The nanobody covers a partly helical face of a bacterial DUF5615 domain-containing protein, where exposed leucines lie beside polar and charged residues. None of the structures or effects described here has been measured; all are computed predictions.

Target sequence: MRLIVDAQLPRRLSIWFCSIGHDSIHTLNLPERNRTADNSVAKIADSDGRIVVTKDSDFLSLKLLTHSPQKLLFVSAGNLNNDSLLHMFESNIDIIEKLFLTFEIVEINASMVIGRNLD

Starting nanobody: QVKLEESGGGLVQAGGSLRLSCAASGRTSSIPVMGWFRQTPGKERELVAAILIKSGDTHYADSVKGRFTISRDNAKSTVYLQMNSLKPEDTAVYYCAAHLRGERYNYWGPGTQVTVSS

Here is the predicted structure of the unmutated complex.
Amino acid sequence: MRLIVDAQLPRRLSIWFCSIGHDSIHTLNLPERNRTADNSVAKIADSDGRIVVTKDSDFLSLKLLTHSPQKLLFVSAGNLNNDSLLHMFESNIDIIEKLFLTFEIVEINASMVIGRNLD
Amino acid sequence: QVKLEESGGGLVQAGGSLRLSCAASGRTSSIPVMGWFRQTPGKERELVAAILIKSGDTHYADSVKGRFTISRDNAKSTVYLQMNSLKPEDTAVYYCAAHLRGERYNYWGPGTQVTVSS
């Protein structure tokens, strides 16, 4: 998968995605040319064919209003430490990848991994 | 439980400027995003611009980027669309829209006409 990890999630998650063969970047590491007022994370992700990975429910609302970002991985797990967060992703990465073959939104927390579409 | 009301539409010459306002009332603290859409007869409604209320992050259609600016005044629960360098192709009904956190559908204002004469 190609991913962009939002600033509310640790850089360590993005590094972990890369360590298992995915192409992940973190928003705090974006090139300076992408830091203009007109470049949103959702727009950058869609132009690069990346999944937005975030804890911020405002991205769900943005997708419902504008249909951007095109693919969203929503982390609803609350405040996990980095080791617990990585363990949750390690345990579920194969199902997450499979769900994105069919769904635009994948939600993950301690209890579930679920795919859904807007309509 | 949210009401949106646009204002500021009208007739303007090409190259001119116009400022639209959208006042939100009701459960405005539950609105994470607002935007502007436009529609010409016989075409589907299209996104013009959107803004995340908390962060101020903005999104623009390519056709208006560099000419239009969306902004917010959170104290007034109002968003604005500053439209500069207007073209006849910008002629449309402009709609304010919002999504409320936790809801399945978007809220729309009644729309305001913008007409750009050549």

Numbering is sequential along each chain and follows no antibody scheme. At the start, binder V33, F37, L47 and L52 pack around target L62, L65 and T66. CDR3 contacts target D58, S61, L64 and L65, while CDR2 and the adjoining framework reach A37, S40 and K43. Each round mutates the current lead, initially this design.

## Round 1: A98L

Consider A98L, in CDR3. Relative to the current lead, predicted affinity is essentially unchanged. Leucine, like alanine, only grazes target L65. Binder K54 gains a salt bridge to target D58 and binder R101 a hydrogen bond to target S57, without evident benefit. The mutation is not kept.

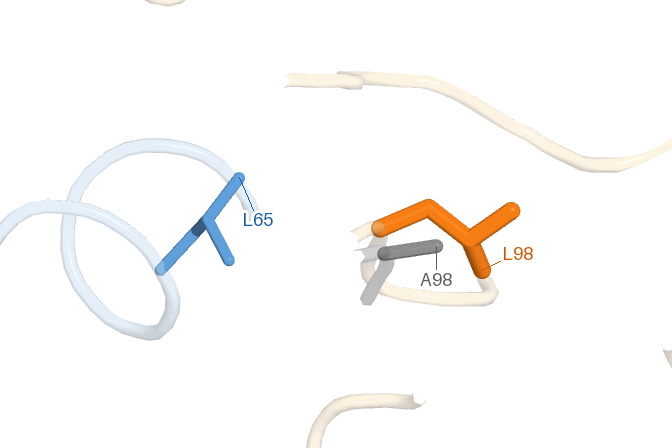
A98L near target L65, with the old side chain gray, the new one orange and target residues blue, as in every close-up. Dashes in these pictures mark polar contacts in a single prediction; the text goes by what most predictions agree on, which may be fewer bonds.

## Round 2: G35R/A98V

The bottom line on G35R/A98V is much poorer predicted binding. Both positions, in CDR1 and CDR3 respectively, originally lie at the edge of target L65, and the variant has no reliable pose. Arginine may crowd this nonpolar spot, but the pair does not separate the two effects.

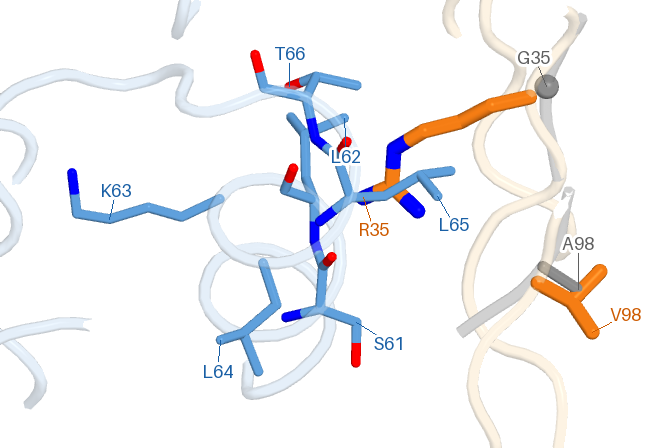
G35R/A98V laid onto the earlier pose, with target S61 through T66.

## Round 3: M34D/E103L

For M34D/E103L, the predicted outcome is a large loss of affinity. M34 in CDR1 and E103 in CDR3 only brush target L65 and L64, respectively, yet the variant cannot be placed with confidence. Position 34 usually faces the nanobody core, where a charge could disturb folding, though either mutation may be responsible.

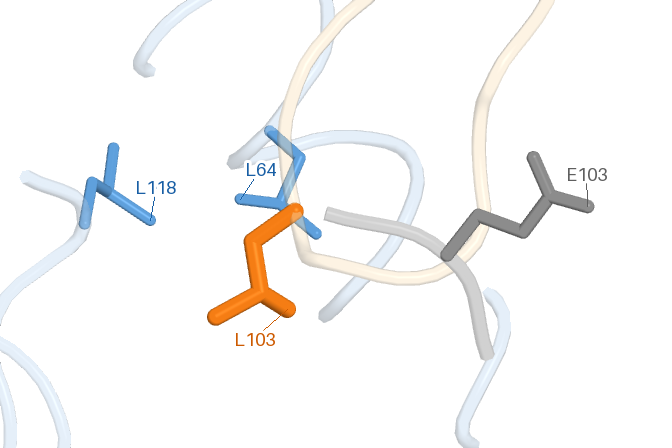
E103L laid onto the earlier pose, with target L64 and L118.

## Round 4: G35D

With G35D, modelled affinity falls far below that of the current lead. The glycine's marginal contact with target L65 gives way to an uncertain pose. Aspartate adds both bulk and charge beside a leucine, and either could be disruptive.

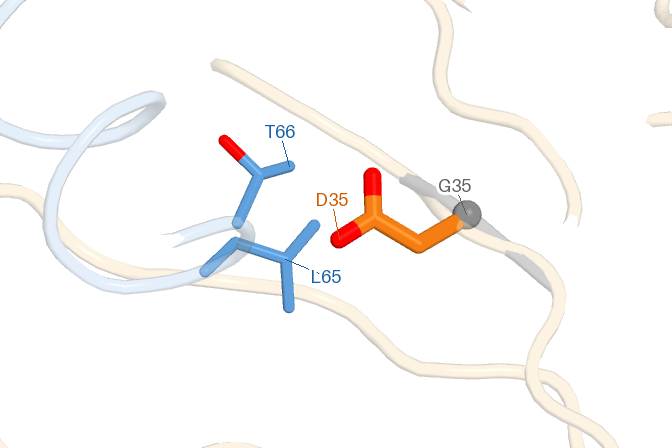
G35D laid onto the earlier pose, with target L65 and T66.

## Round 5: A98V

A98V alone leaves predicted binding unaffected and is not adopted. Valine touches target L65 as lightly as alanine and leucine do. This tolerance points to G35R as the likely cause of the loss in round 2.

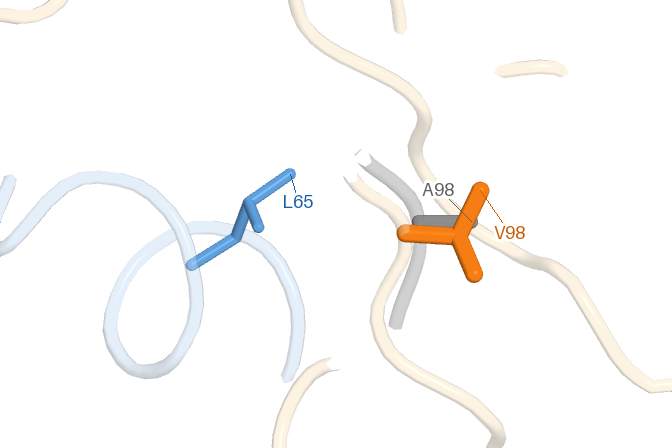
A98V beside target L65.

## Round 6: G35V/A50V

For G35V/A50V, the prediction is a steep loss of affinity. Binder G35 and A50, the latter in CDR2, sit just within reach of target L65 and T66, respectively. With two valines, no dependable pose emerges. Neither adds charge, which suggests crowding at one or both sites.

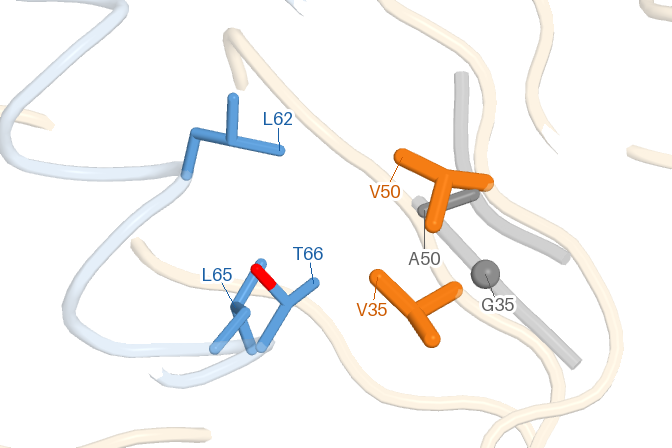
G35V/A50V with target L62, L65 and T66.

## Round 7: L52F

Consider L52F, in CDR2. Computed affinity stays about level with the current lead. Leucine packs against target L62, and the larger ring also reaches D58 and F59. There appears to be room for it, but the wider contact brings no advantage, and leucine stays.

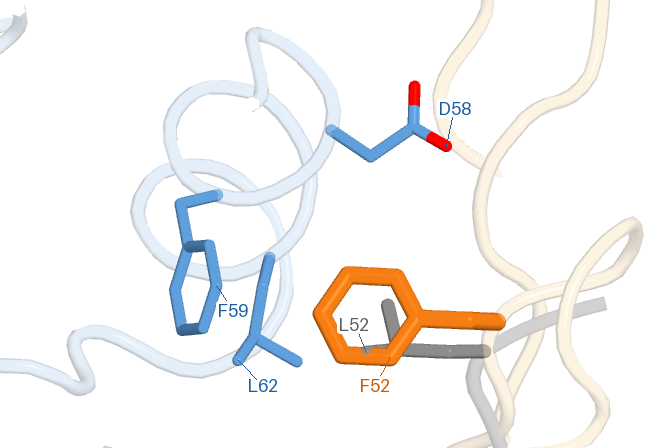
L52F with target D58, F59 and L62.

## Round 8: V33I

The bottom line on V33I, in CDR1, is far weaker predicted binding. Valine nestles against target S61, L62 and L65, whereas the isoleucine variant has no reliable pose. The fit may be too snug for even one extra carbon.

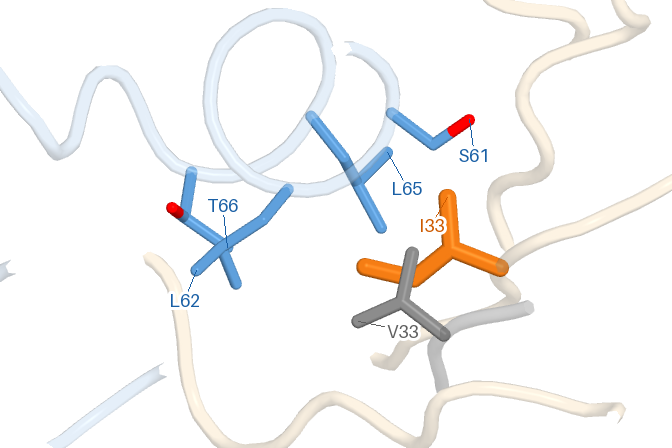
V33I with target S61, L62, L65 and T66.

## Round 9: T58H

For T58H, in CDR2, the predicted outcome is a gain of affinity. Threonine hydrogen-bonds to the backbone of target A37. Histidine keeps that bond, adds one to the backbone of target R35, and packs against R35 and N39. Its own backbone bonds to target N39 and S40.

Nearby, binder H59 now packs against target D38, and binder Y60 forms hydrogen bonds with target R35 and D38. The polar ring seems well suited to the loop's exposed backbone and may seat the whole segment more closely. This variant becomes the current lead.

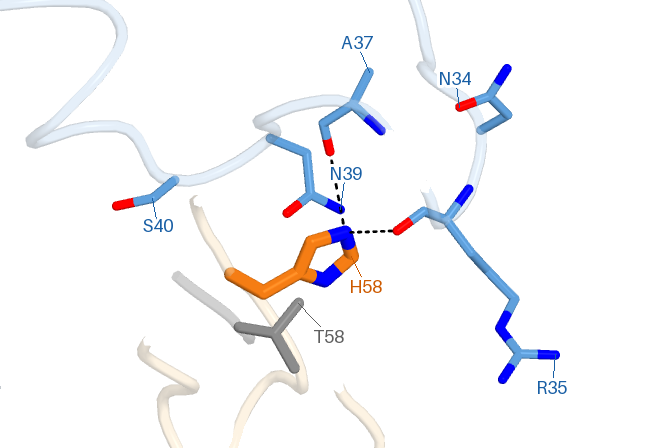
T58H with target N34, R35, A37, N39 and S40.

## Round 10: S55R/R104Q

With S55R/R104Q, predicted affinity rises above the current lead. S55 in CDR2 has no stable target contact, while arginine forms salt bridges with target D6 and D56 and packs against F59. In CDR3, glutamine gives up R104's faint contact with target L64. Binder L52 also gains packing on target D58, and binder D57 on target S40.

A long, positive side chain suits the paired aspartates and plausibly explains the gain, although neither mutation is tried alone. Both are carried forward.

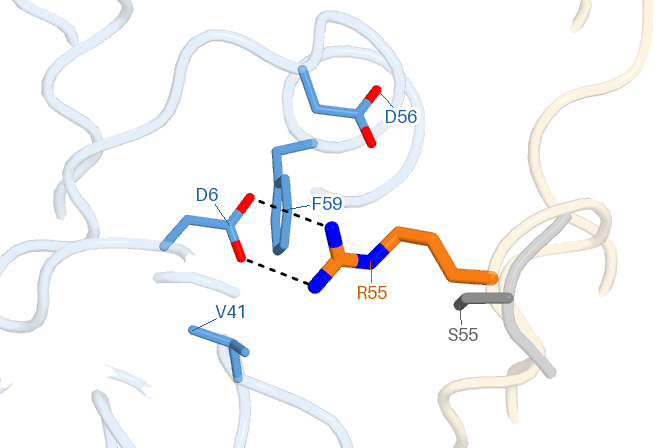
S55R with target D6, V41, D56 and F59.

## Round 11: P32V/H99N

On balance, P32V/H99N leaves modelled binding unchanged. In CDR1, valine reproduces proline's packing on target D58 and S61. In CDR3, asparagine preserves histidine's hydrogen bond to S61 and its packing on S61 and L64. Binder Y60 loses its hydrogen bond to target R35 and its packing on T36, at no apparent net cost. The pair is not retained.

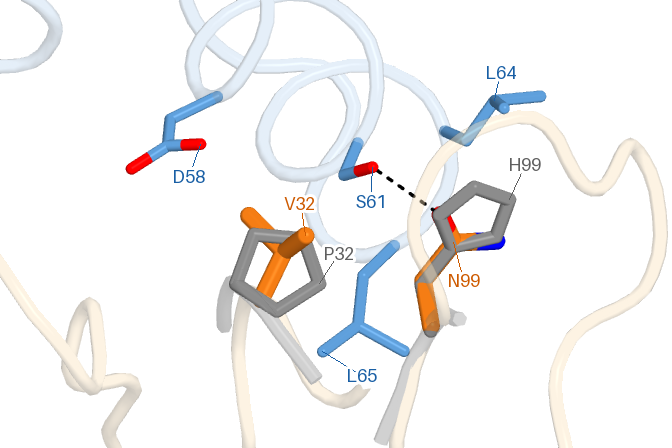
P32V/H99N with target D58, S61, L64 and L65.

## Round 12: G35I

For G35I, the predicted outcome is a severe loss of affinity, with no trustworthy pose. Isoleucine should suit the neighboring target L65 chemically, yet it fares like the charged replacements. Binder position 35 probably lacks room for added bulk.

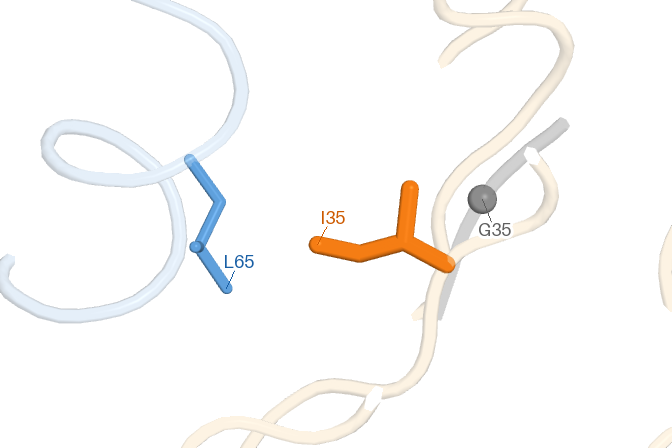
G35I beside target L65.

## Round 13: R55L

Consider R55L. Relative to the current lead, computed affinity drops sharply. Leucine barely reaches target D56, losing both salt bridges and the packing on F59. Binder D57 also loses its packing on target S40, and binder H58 some of its contacts with N39. This supports a central role for the arginine's charge and reach.

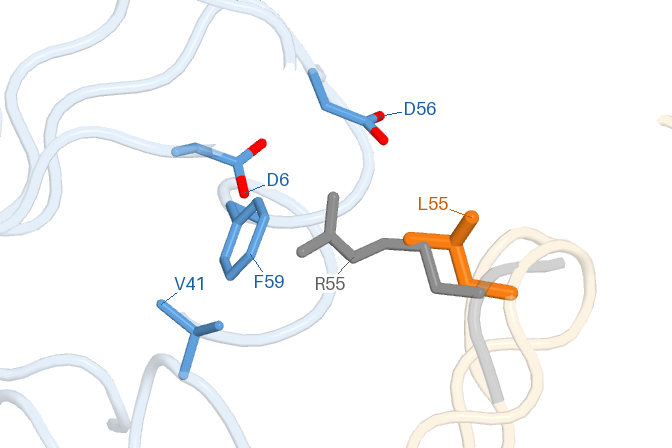
R55L with target D6, V41, D56 and F59.

## Round 14: H99W

The bottom line on H99W is much poorer predicted binding. Histidine hydrogen-bonds to target S61 and rests against S61 and L64, but the tryptophan variant cannot be placed reliably. Since the smaller asparagine keeps those contacts, the double ring is probably too large.

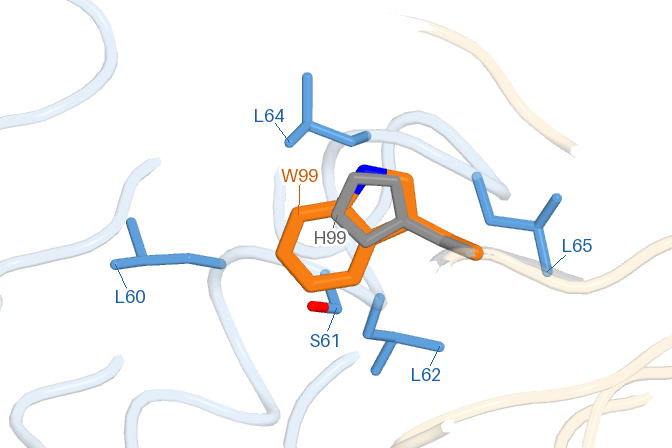
H99W laid onto the earlier pose, with target L60, S61, L62, L64 and L65.

## Round 15: A97F

For A97F, at the base of CDR3, the prediction is a large loss of affinity. Alanine scarcely contacts target L65, and phenylalanine leaves the pose uncertain. That slight contact does not explain the loss; the ring may disturb the nanobody's own packing.

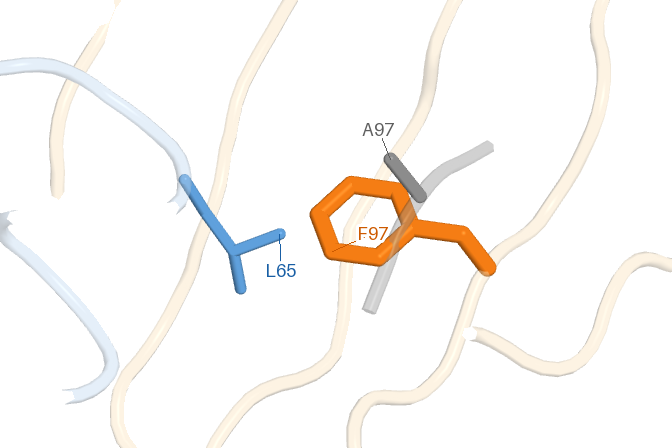
A97F beside target L65.

## Round 16: D57Y

With D57Y, in CDR2, predicted affinity falls well below the current lead. Aspartate packs against target S40, whereas tyrosine reaches V41 and F59. Binder H58 gains packing on target A37 but loses hydrogen bonds to R35 and N39. The new hydrophobic contact appears to come at the expense of a close fit to the target loop.

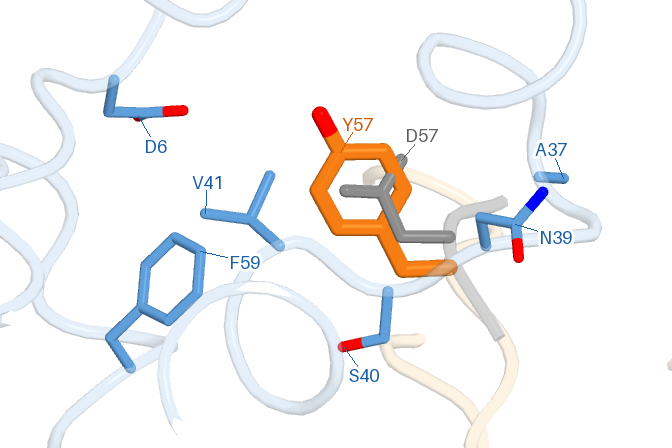
D57Y with target D6, A37, N39, S40, V41 and F59.

## Round 17: V33L

V33L gives far poorer modelled binding. Valine's packing on target S61, L62 and L65 again gives way to an unreliable pose. Leucine and isoleucine branch differently but each adds one carbon, so size is the likely limit.

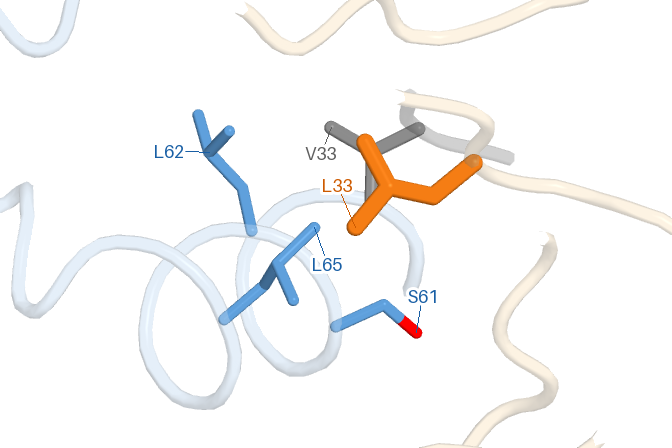
V33L with target S61, L62 and L65.

## What the predictions favor

The best design carries S55R/T58H/R104Q. It has a confidently modelled interface and is predicted to bind far better than the starting nanobody.

Final nanobody: QVKLEESGGGLVQAGGSLRLSCAASGRTSSIPVMGWFRQTPGKERELVAAILIKRGDHHYADSVKGRFTISRDNAKSTVYLQMNSLKPEDTAVYYCAAHLRGEQYNYWGPGTQVTVSS

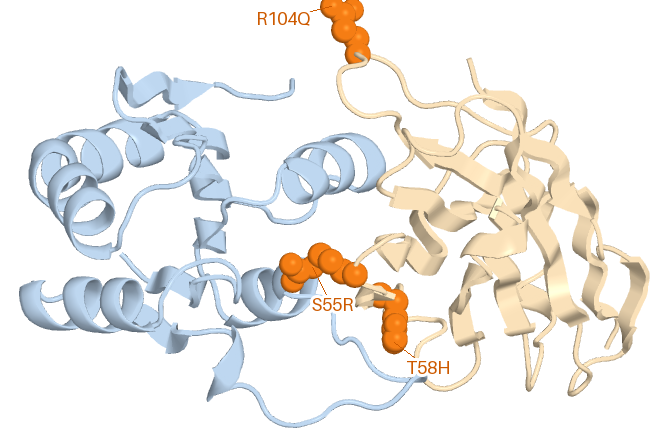
The final complex, with the target pale blue, the binder pale orange and the mutated side chains as orange spheres.

The predictions favor polar and charged contacts from CDR2. Arginine at binder position 55 pairs with target D6 and D56, and histidine at 58, supported by H59 and Y60, hydrogen-bonds along the target segment from R35 to S40. Leucine at 55 and tyrosine at 57 are best avoided.

Around target L62, L65 and T66, the predictions favor the existing hydrophobic fit of binder V33, F37, L47 and L52, with valine kept at 33 and glycine at 35. Binder position 99 suits a modest polar side chain that can bond to target S61, while binder R101 and N106 hold target D58 and the L64 backbone, respectively. Added bulk is tolerated without benefit at binder positions 52 and 98, but the larger residues tried at 33, 35, 97 and 99 all bring heavy predicted losses.